A phenylalanine on a strand near the N-terminus is the most distinctive residue of this binding site, which also takes in neighbouring helices. The target is a RelE/ParE family toxin of a type II toxin-antitoxin system from Flavobacterium sp., and the binder is a 125-residue nanobody.

Target sequence: MRKVNFSETAVKNLEDIKFYLISKWAERIYENFKNKLKENINLIATNPEAFPKSDKNIFKCVLIKQITIFYRFNSTEIQILSLFDTRQNPLKINKIK

Starting nanobody: QVQLQESGGGLVQPGGSLRLSCAASGLVDVIGAVGWFRQAPGKEREFVAMIRWDDGSTDYADSVKGRFTISRDNGKNTVYLQMDSLKPEDTAVYYCAANLTLNPKRRREDVYSSWGQGTQVTVSS

Structure prediction before any mutation:
Amino acid sequence: MRKVNFSETAVKNLEDIKFYLISKWAERIYENFKNKLKENINLIATNPEAFPKSDKNIFKCVLIKQITIFYRFNSTEIQILSLFDTRQNPLKINKIK
Amino acid sequence: QVQLQESGGGLVQPGGSLRLSCAASGLVDVIGAVGWFRQAPGKEREFVAMIRWDDGSTDYADSVKGRFTISRDNGKNTVYLQMDSLKPEDTAVYYCAANLTLNPKRRREDVYSSWGQGTQVTVSS
């Protein structure tokens, strides 16, 4: 049973997504996104090996069509590395640490 | 991360009451649950109470059930622990903690990823 932490990058990503969804769409759209994020964090925490690898020791979980959770884990914790828009510039995905 | 700050601790006589507060800031949108734990001198830290962020459901350790009430401020990220009928054995440092999952084992401290620094509660005549 692993605890979950967010990297500084992942926190910034969530803040940017929240601002975008609320300002360009509606608060209820962000609420739906938030619920899906929490569901997928719980799925990752339950079985972190169930999702595909993206790179050495980095895993990915598609949250919605446009946003993928990148994470890594050890025996005691899971670190959410980023919430990345996979339809953006592919070169940005190579900067996920 | 979630930043947590406890307040409201102090010295109180047996039978008295205190209200502890836990103010959450930072990554609050992904909180699954907030819990209170306590650690008395020479003892292991133990579960006191928990509130779920999604539905407001609560859980209490048997030793405090009926005397303590956990609640959450509507529209704010503050959790309260109302402690009534205090006993000397309630003396401890009280910590609030945040869990970012809907883990069914929310009484276990190892599923809580963020912790406050603690507030001292002393129940003494």
């Amino acid at each position: 049973m692993r605890k979950v932490n967010f990297s500084e990058t992942a926190v910034k990503n969530l803040e940017d997504i929240k601002f975008y969804l609320i300002s360009k769409w509606a608060e209820r759209i962000y609420e739906n996104f938030k619920n899906k994020l929490k569901e997928n964090i719980n799925l990752i925490a339950t079985n972190p090996e169930a999702f595909p690898k993206s790179d050495k020791n980095i895993f990915k979980c598609v949250l919605i069509k446009q946003i993928t959770i990148f994470y890594r884990f050890n025996s005691t914790e899971i670190q959410i590395l980023s919430l990345f828009d996979t339809r953006q510039n592919p070169l940005k995905i190579n900067k996920i640490k | 991360q979630v930043q947590l700050q406890e307040s409201g601790g102090g010295l109180v006589q047996p039978g008295g009451s205190l209200r502890l507060s836990c103010a959450a800031s930072g990554l609050v949108d992904v909180i699954g649950a907030v819990g209170w734990f306590r650690q008395a001198p020479g003892k292991e830290r133990e579960f006191v109470a928990m509130i779920r962020w999604d539905d407001g459901s609560t859980d209490y350790a048997d030793s405090v059930k009926g005397r303590f009430t956990i609640s959450r401020d509507n529209g704010k990220n503050t959790v309260y622990l109302q402690m009534d009928s205090l006993k000397p054995e309630d003396t401890a440092v009280y910590y609030c903690a945040a869990n970012l999952t809907l883990n069914p084992k929310r009484r276990r401290e190892d599923v809580y990823s963020s912790w406050g620094q603690g507030t001292q509660v002393t129940v003494s005549s």

Numbering runs sequentially along each chain, without an antibody scheme. Every structure and outcome here is a computed prediction, not an experimental measurement.

At the start, the binder's CDR1 loop places Leu27 and Val30 against target Phe6, while its Asp29 pairs with target Lys18. CDR3 follows the target's N-terminal strand, and framework Gln1 hydrogen-bonds to the backbone of target Phe6. Each variant carries substitutions in the nanobody and is compared with the template, the best design so far.

## Variant 1

What happens with L27Y/D29P in CDR1 and L102K/N103Y in CDR3?

Result: Predicted binding is much weaker, and no reliable pose emerges. In the template, Leu27 rests on target Phe6 and Val11, and Asp29 forms a salt bridge with target Lys18 and a hydrogen bond with target Tyr30. Proline can make neither bond, a plausible cost, although the CDR3 changes also disturb residues that touch target Asn42 and Met1.

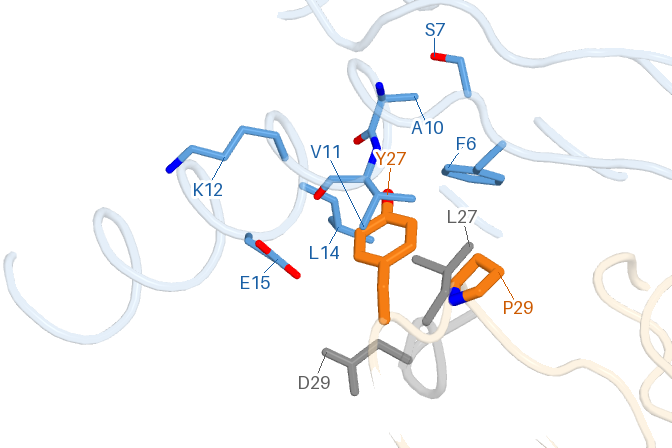
D29P/L27Y laid onto the template's pose near target Phe6, Val11 and Leu14, with old side chains gray, new ones orange and target residues blue. Throughout, dashed lines are the polar contacts of just the one model drawn; the description keeps to bonds found in a majority of the models.

## Variant 2

How does the starting design respond to D29E/V30L in CDR1 with T101I/K105T in CDR3?

Result: The modelled interaction gets weaker. Glu29 keeps the bonds to target Lys18 and Tyr30, Leu30 reaches additional helix residues, and Ile101 adds target Met1 to its contact with Val4. Position 105 stays clear of the target. However, binder Ile31 loses its backbone hydrogen bond to target Lys38, so the longer side chains may be displacing CDR1.

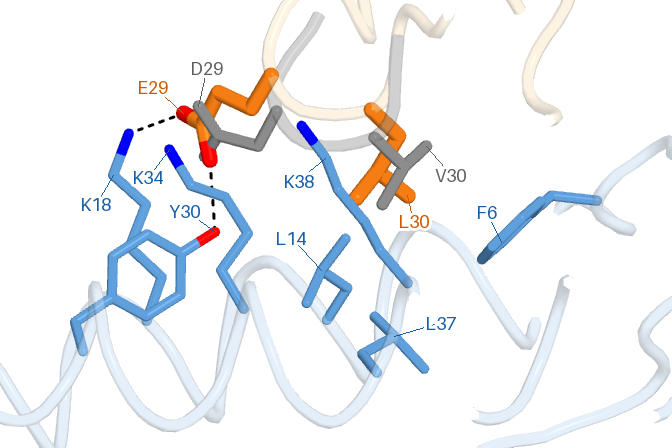
D29E/V30L beside target Phe6, Lys18, Tyr30 and Lys38.

## Variant 3

What does V34I/R52N/T101V/K105R do, spread across all three CDRs?

Result: The combination is predicted to be advantageous and becomes the template. Thr101 touched only target Val4, whereas Val101 also meets target Asn42 and Ala45. Exchanging a hydroxyl for a methyl at similar size plausibly suits this largely nonpolar patch. Arg105 now reaches target Met1, and binder Asp54 gains a salt bridge with target Lys38. Positions 34 and 52 make no lasting contact, and no substitution can be credited alone.

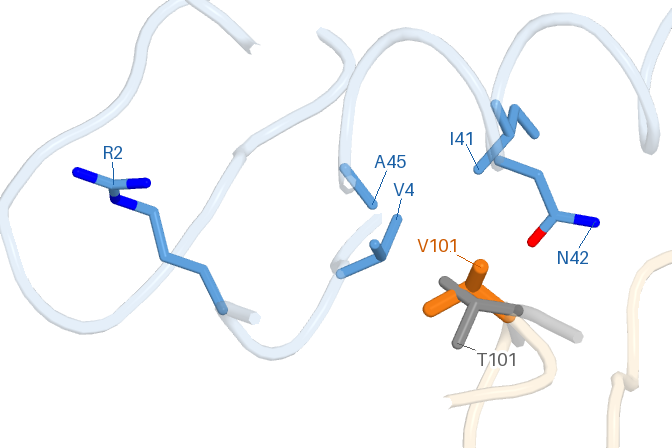
T101V among target Val4, Ile41, Asn42 and Ala45.

## Variant 4

How does this template fare with V101I/Y112H, both in CDR3?

Result: The pair is predicted to be strongly deleterious. Ile101 retains valine's contacts and adds target Met1, while His112 grazes target Lys3 just as tyrosine did. The contacts do not explain the drop; crowding at 101 or a structural role for Tyr112 are possibilities.

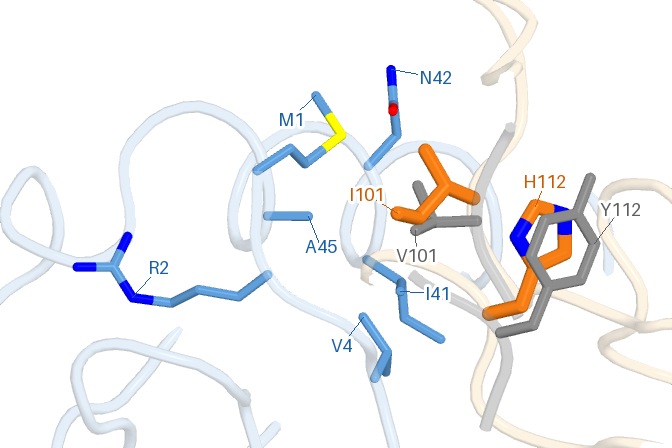
V101I/Y112H, with target Met1, Val4, Asn42 and Ala45.

## Variant 5

What about V30I in CDR1 together with Y112R in CDR3?

Result: Predicted binding falls sharply. Ile30 lies against target Phe6 as valine did, Arg112 loses a marginal contact with target Lys3, and binder Val101 picks up target Met1. Such small shifts explain little, but this variant and the previous one both remove Tyr112, which may support the loop.

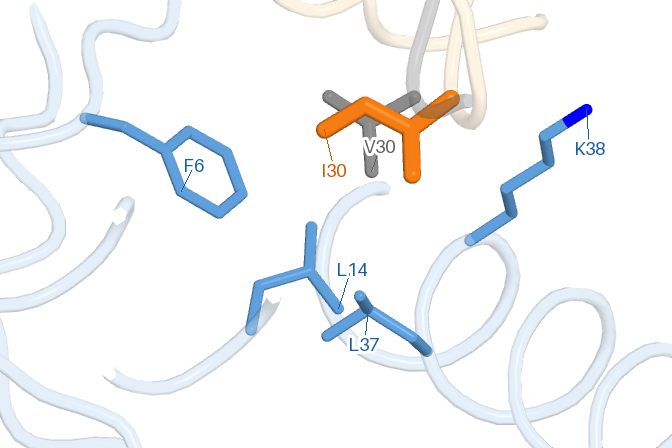
V30I near target Phe6, Leu14 and Leu37.

## Variant 6

Where does D29P in CDR1 lead when joined by L100Y/R105S/Y112V in CDR3?

Result: The set is predicted to be severely damaging, leaving the binder without a dependable placement. Proline again removes the carboxylate that engages target Lys18 and Tyr30, and Tyr112 is again replaced. The effects of changing Leu100, on target Val4 and Phe6, and Arg105, on target Met1, cannot be separated from these.

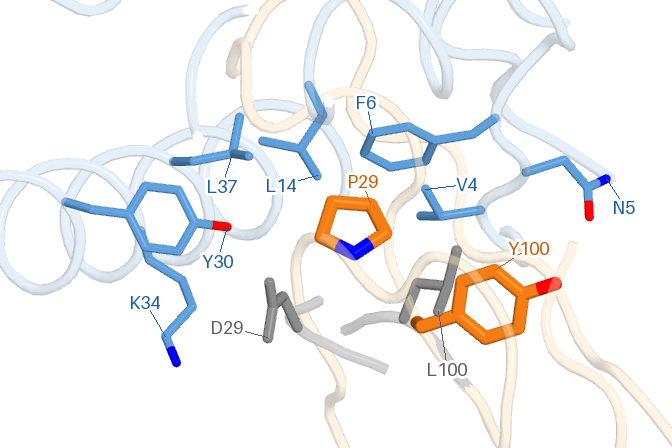
D29P/L100Y overlaid on the template's pose, with target Val4, Phe6, Tyr30 and Lys34.

## Variant 7

What follows from I31T in CDR1 and P104T/S113N in CDR3?

Result: Predicted binding is weaker. Thr31 preserves the backbone bond to target Lys38, and Asn113 keeps serine's contacts while adding a hydrogen bond to target Asn5. Binder Val101 gains contacts too. But positions 103 and 104 leave target Met1, and binder Leu100 leaves target Phe6. Losing the rigid proline may let CDR3 shift, at a cost the new bonds do not repay.

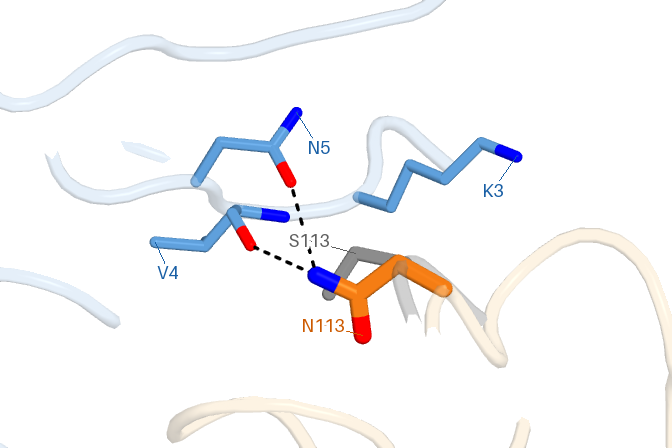
S113N alongside target Lys3, Val4 and Asn5.

## Variant 8

How does L27F/D29W/V30D, entirely within CDR1, affect the design?

Result: The modelled interaction gets far weaker, and the pose becomes uncertain. Tryptophan cannot replace the Asp29 salt bridge to target Lys18, Asp30 puts a charge where valine met target Phe6, and Phe27 adds bulk where leucine met that same ring. Any of these could be responsible.

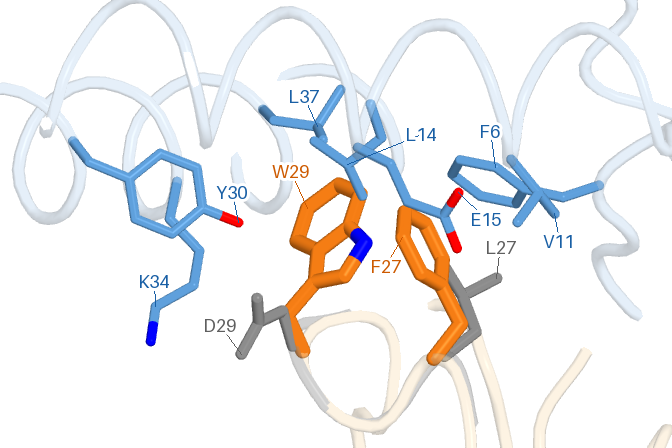
D29W/L27F superimposed on the template's pose near target Phe6, Val11, Tyr30 and Lys34.

## Variant 9

What is the effect of L100Y/E109P in CDR3?

Result: The pair is predicted to be beneficial and is carried forward. Tyr100 covers target Val4 and Phe6 as leucine did, plausibly with a broader, aromatic face. Position 109 is off the interface before and after, though proline may stiffen the loop. Binder Val101 gains target Met1, and Ser113 gains a hydrogen bond to target Asn5. Either substitution could drive the gain, but Tyr100 alone is now an unlikely explanation for variant 6.

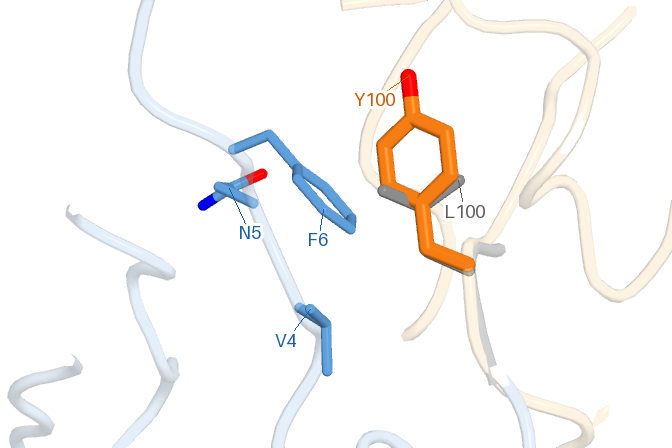
L100Y against target Val4, Asn5 and Phe6.

## Variant 10

What comes of D29L in CDR1 with L102E/D110L/Y112F in CDR3?

Result: Predicted binding is far weaker, with no trustworthy pose. Leucine approximates the shape of Asp29 but cannot bond to target Lys18 or Tyr30. The three CDR3 residues only brushed the target, Leu102 at Met1 and Asn42 and the others at Lys3, so any harm there may involve loop shape.

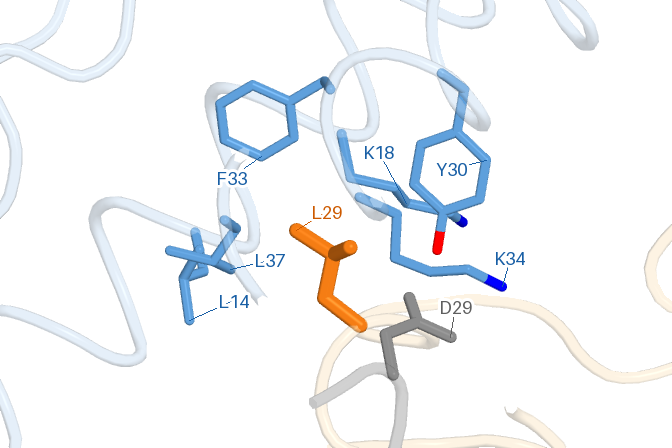
D29L near target Lys18, Tyr30 and Lys34.

## Variant 11

How does the template take N103D/R108S/D110E in CDR3?

Result: The modelled interaction weakens. Asp103 still touches target Met1 but loses the hydrogen bond that asparagine made to its backbone. Position 108 has no stable target contact in either form, and Glu110 skims target Lys3 as aspartate did. The lost bond is the visible change, which need not make it the cause.

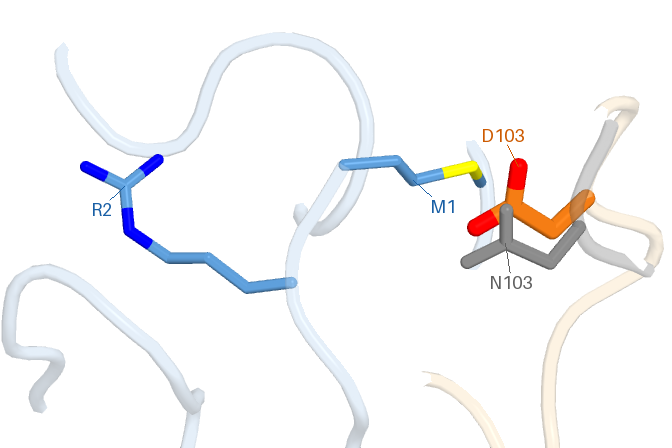
N103D beside target Met1 and Arg2.

## Variant 12

And what if the CDR3 combination is N99D/N103D/D110E?

Result: Predicted binding is stronger, making this the new template. Asp103 leaves the target, Asp99 stays off it, and Glu110 still skims target Lys3. The loop appears to resettle: binder Leu102 bonds through its backbone to target Asn42, Arg106 bonds to the backbone of target Arg2, and Val111 meets target Met1. The two contacts gained in variant 9 disappear. Since variant 11 shares N103D/D110E, the difference lies in adding Asp99, keeping Arg108, or both.

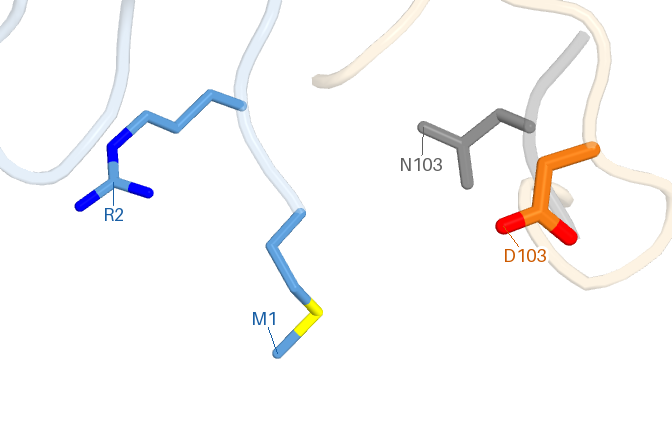
N103D with target Met1 and Arg2.

## Variant 13

What does Y100R/V101I/L102I do to three consecutive CDR3 positions?

Result: It is predicted to be highly deleterious. Arg100 keeps target Val4 but loses Phe6, Ile101 gives up target Val4 and Ala45, and Ile102 loses the backbone bond to target Asn42. Binder Arg106 and Ser113 also release the target's backbone. A flexible, charged side chain probably suits the Phe6 surface poorly, and a new salt bridge from binder Asp29 to target Lys34 does not compensate.

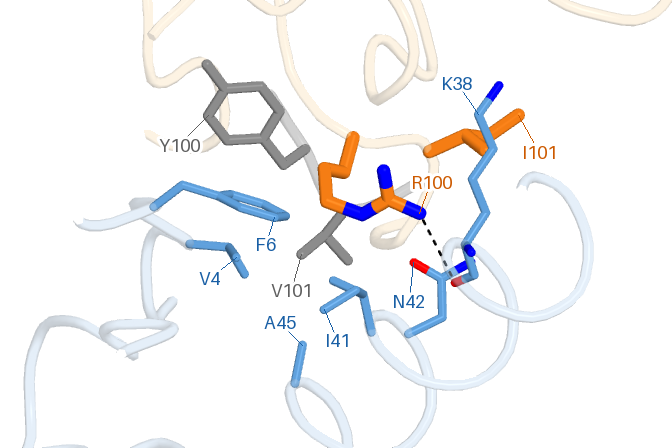
Y100R/V101I near target Val4, Phe6, Asn42 and Ala45.

## Variant 14

How do L27I in CDR1 and D54P in CDR2 play out together?

Result: They are predicted to be damaging. Ile27 keeps target Val11 but trades Phe6 for Leu14, and Pro54 cannot form aspartate's salt bridge with target Lys38. Binder Gln1 switches from the backbone of target Phe6 to Asn5, and Val30 loses target Leu37. Although binder Asp29 gains target Lys34, the lost charge pair and looser hold on Phe6 probably matter more.

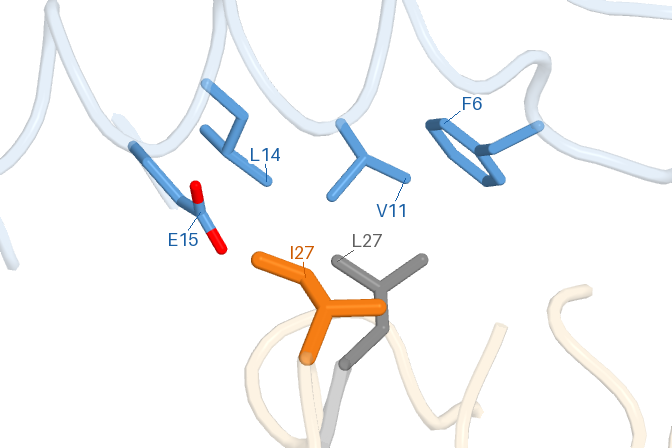
L27I among target Phe6, Val11 and Leu14.

## Variant 15

What happens when D29E in CDR1 accompanies V101M/R106F/Y112D in CDR3?

Result: The modelled interaction gets much weaker, and the binder has no convincing pose. Glu29 kept its polar partners in variant 2, so suspicion also falls on CDR3. Methionine is longer than the valine that fitted against target Val4 and Ala45, phenylalanine cannot make the Arg106 bond to target Arg2, and Tyr112 is gone again.

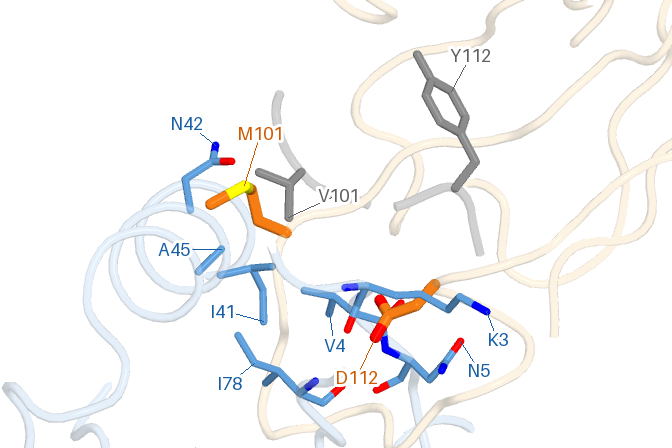
V101M/Y112D placed on the template's pose near target Lys3, Val4, Asn42 and Ala45.

## Variant 16

How does CDR3 respond to L102M/R106V?

Result: Predicted binding drops steeply. Met102 loses leucine's backbone bond to target Asn42, and Val106 cannot replace arginine's bond to the backbone of target Arg2. Binder Gln1 also releases target Phe6, while Asp103 settles on target Met1. Even a backbone bond can depend on side chains, presumably because they position the loop.

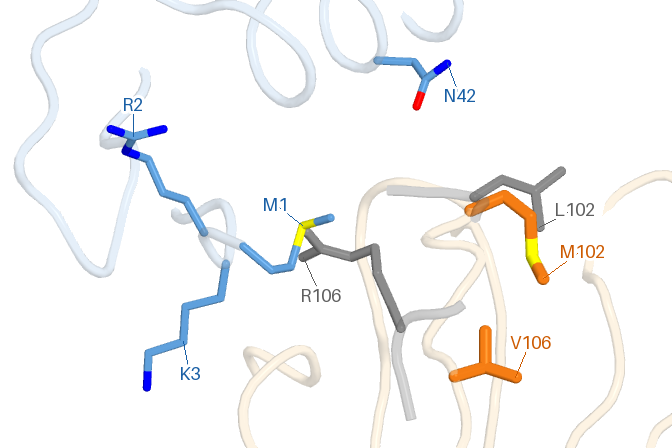
R106V/L102M with target Met1, Arg2 and Asn42.

## Variant 17

What is the outcome of I31Q in CDR1 with L102N in CDR3?

Result: The pair is predicted to be very damaging, and no clear pose is found. In the template, these two residues bond through their backbones to target Lys38 and Asn42, respectively. Polar replacements could in principle do the same, so the hydrophobic side chains may be holding the loops in shape.

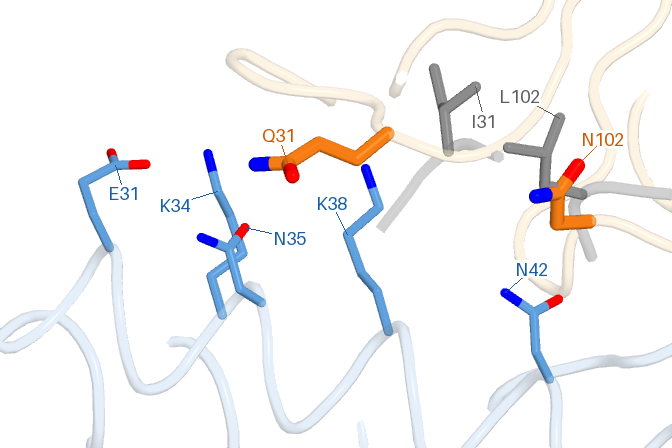
I31Q/L102N mapped onto the template's pose beside target Lys34, Lys38 and Asn42.

## Variant 18

Where does E110Y/Y112M/S113Q, at the far end of CDR3, take the design?

Result: Predicted binding is much weaker. Gln113 lies against target Lys3 but loses serine's hydrogen bond to the backbone of target Val4. Tyr110 leaves target Lys3, while Met112 still brushes it. Binder Arg106 loses target Arg2, and Asp103 replaces Val111 on target Met1, suggesting that the loop slips along the strand.

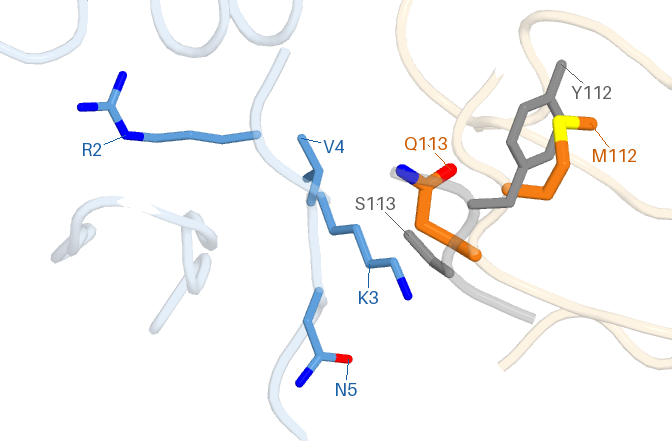
S113Q/Y112M along target Arg2, Lys3, Val4 and Asn5.

## Variant 19

What about W53F in CDR2 paired with S113Q in CDR3?

Result: The modelled interaction weakens greatly. Phe53 grazes target Lys38 as tryptophan did, and this time Gln113 keeps the bond to target Val4 while touching Lys3. Yet binder Arg106 and Val111 again lose their partners, and Val101 moves from target Val4 to Met1. The echo of variant 18 suggests that glutamine displaces CDR3, though W53F may contribute.

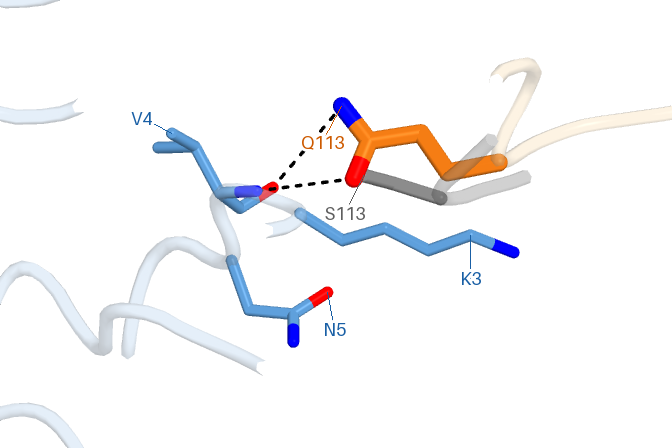
S113Q next to target Lys3, Val4 and Asn5.

## What the target wants

The best design is variant 12, which carries V34I/R52N/N99D/L100Y/T101V/N103D/K105R/E109P/D110E. Its interface is modelled with confidence, and its predicted binding is much stronger than the starting design's.

Final nanobody: QVQLQESGGGLVQPGGSLRLSCAASGLVDVIGAIGWFRQAPGKEREFVAMINWDDGSTDYADSVKGRFTISRDNGKNTVYLQMDSLKPEDTAVYYCAADYVLDPRRRRPEVYSSWGQGTQVTVSS

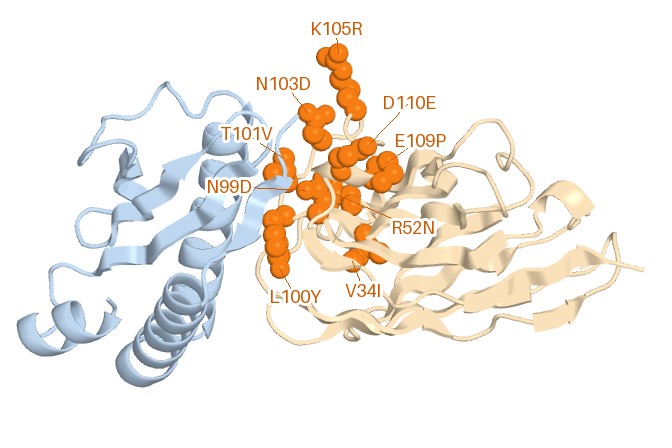
The whole final complex, with the target pale blue, the binder pale orange and side chains that differ from the start shown as orange spheres.

The predictions favor nonpolar cover for target Phe6 and Val4, supplied by binder Leu27, Val30, the aromatic Tyr100 and the compact Val101, with Val111 on target Met1. Beside this patch they favor carboxylates: binder Asp29 for target Lys18 and Tyr30, and Asp54 for target Lys38. Hydrogen bonds involving backbone atoms complete the interface. Binder Gln1, Arg106 and the small Ser113 hold the target's N-terminal stretch, while Ile31 and Leu102 hold target Lys38 and Asn42.

Because substitutions always came in groups, the cautions rest on recurring patterns. The predictions argue against replacing binder Asp29, enlarging positions 30, 101 or 113, and placing charge against target Phe6. Every variant that replaces binder Leu102 or Tyr112 is predicted to bind far more weakly, although those side chains make little contact with the target. Overall, the models favor keeping the loops seated on these anchors over adding contacts with longer side chains.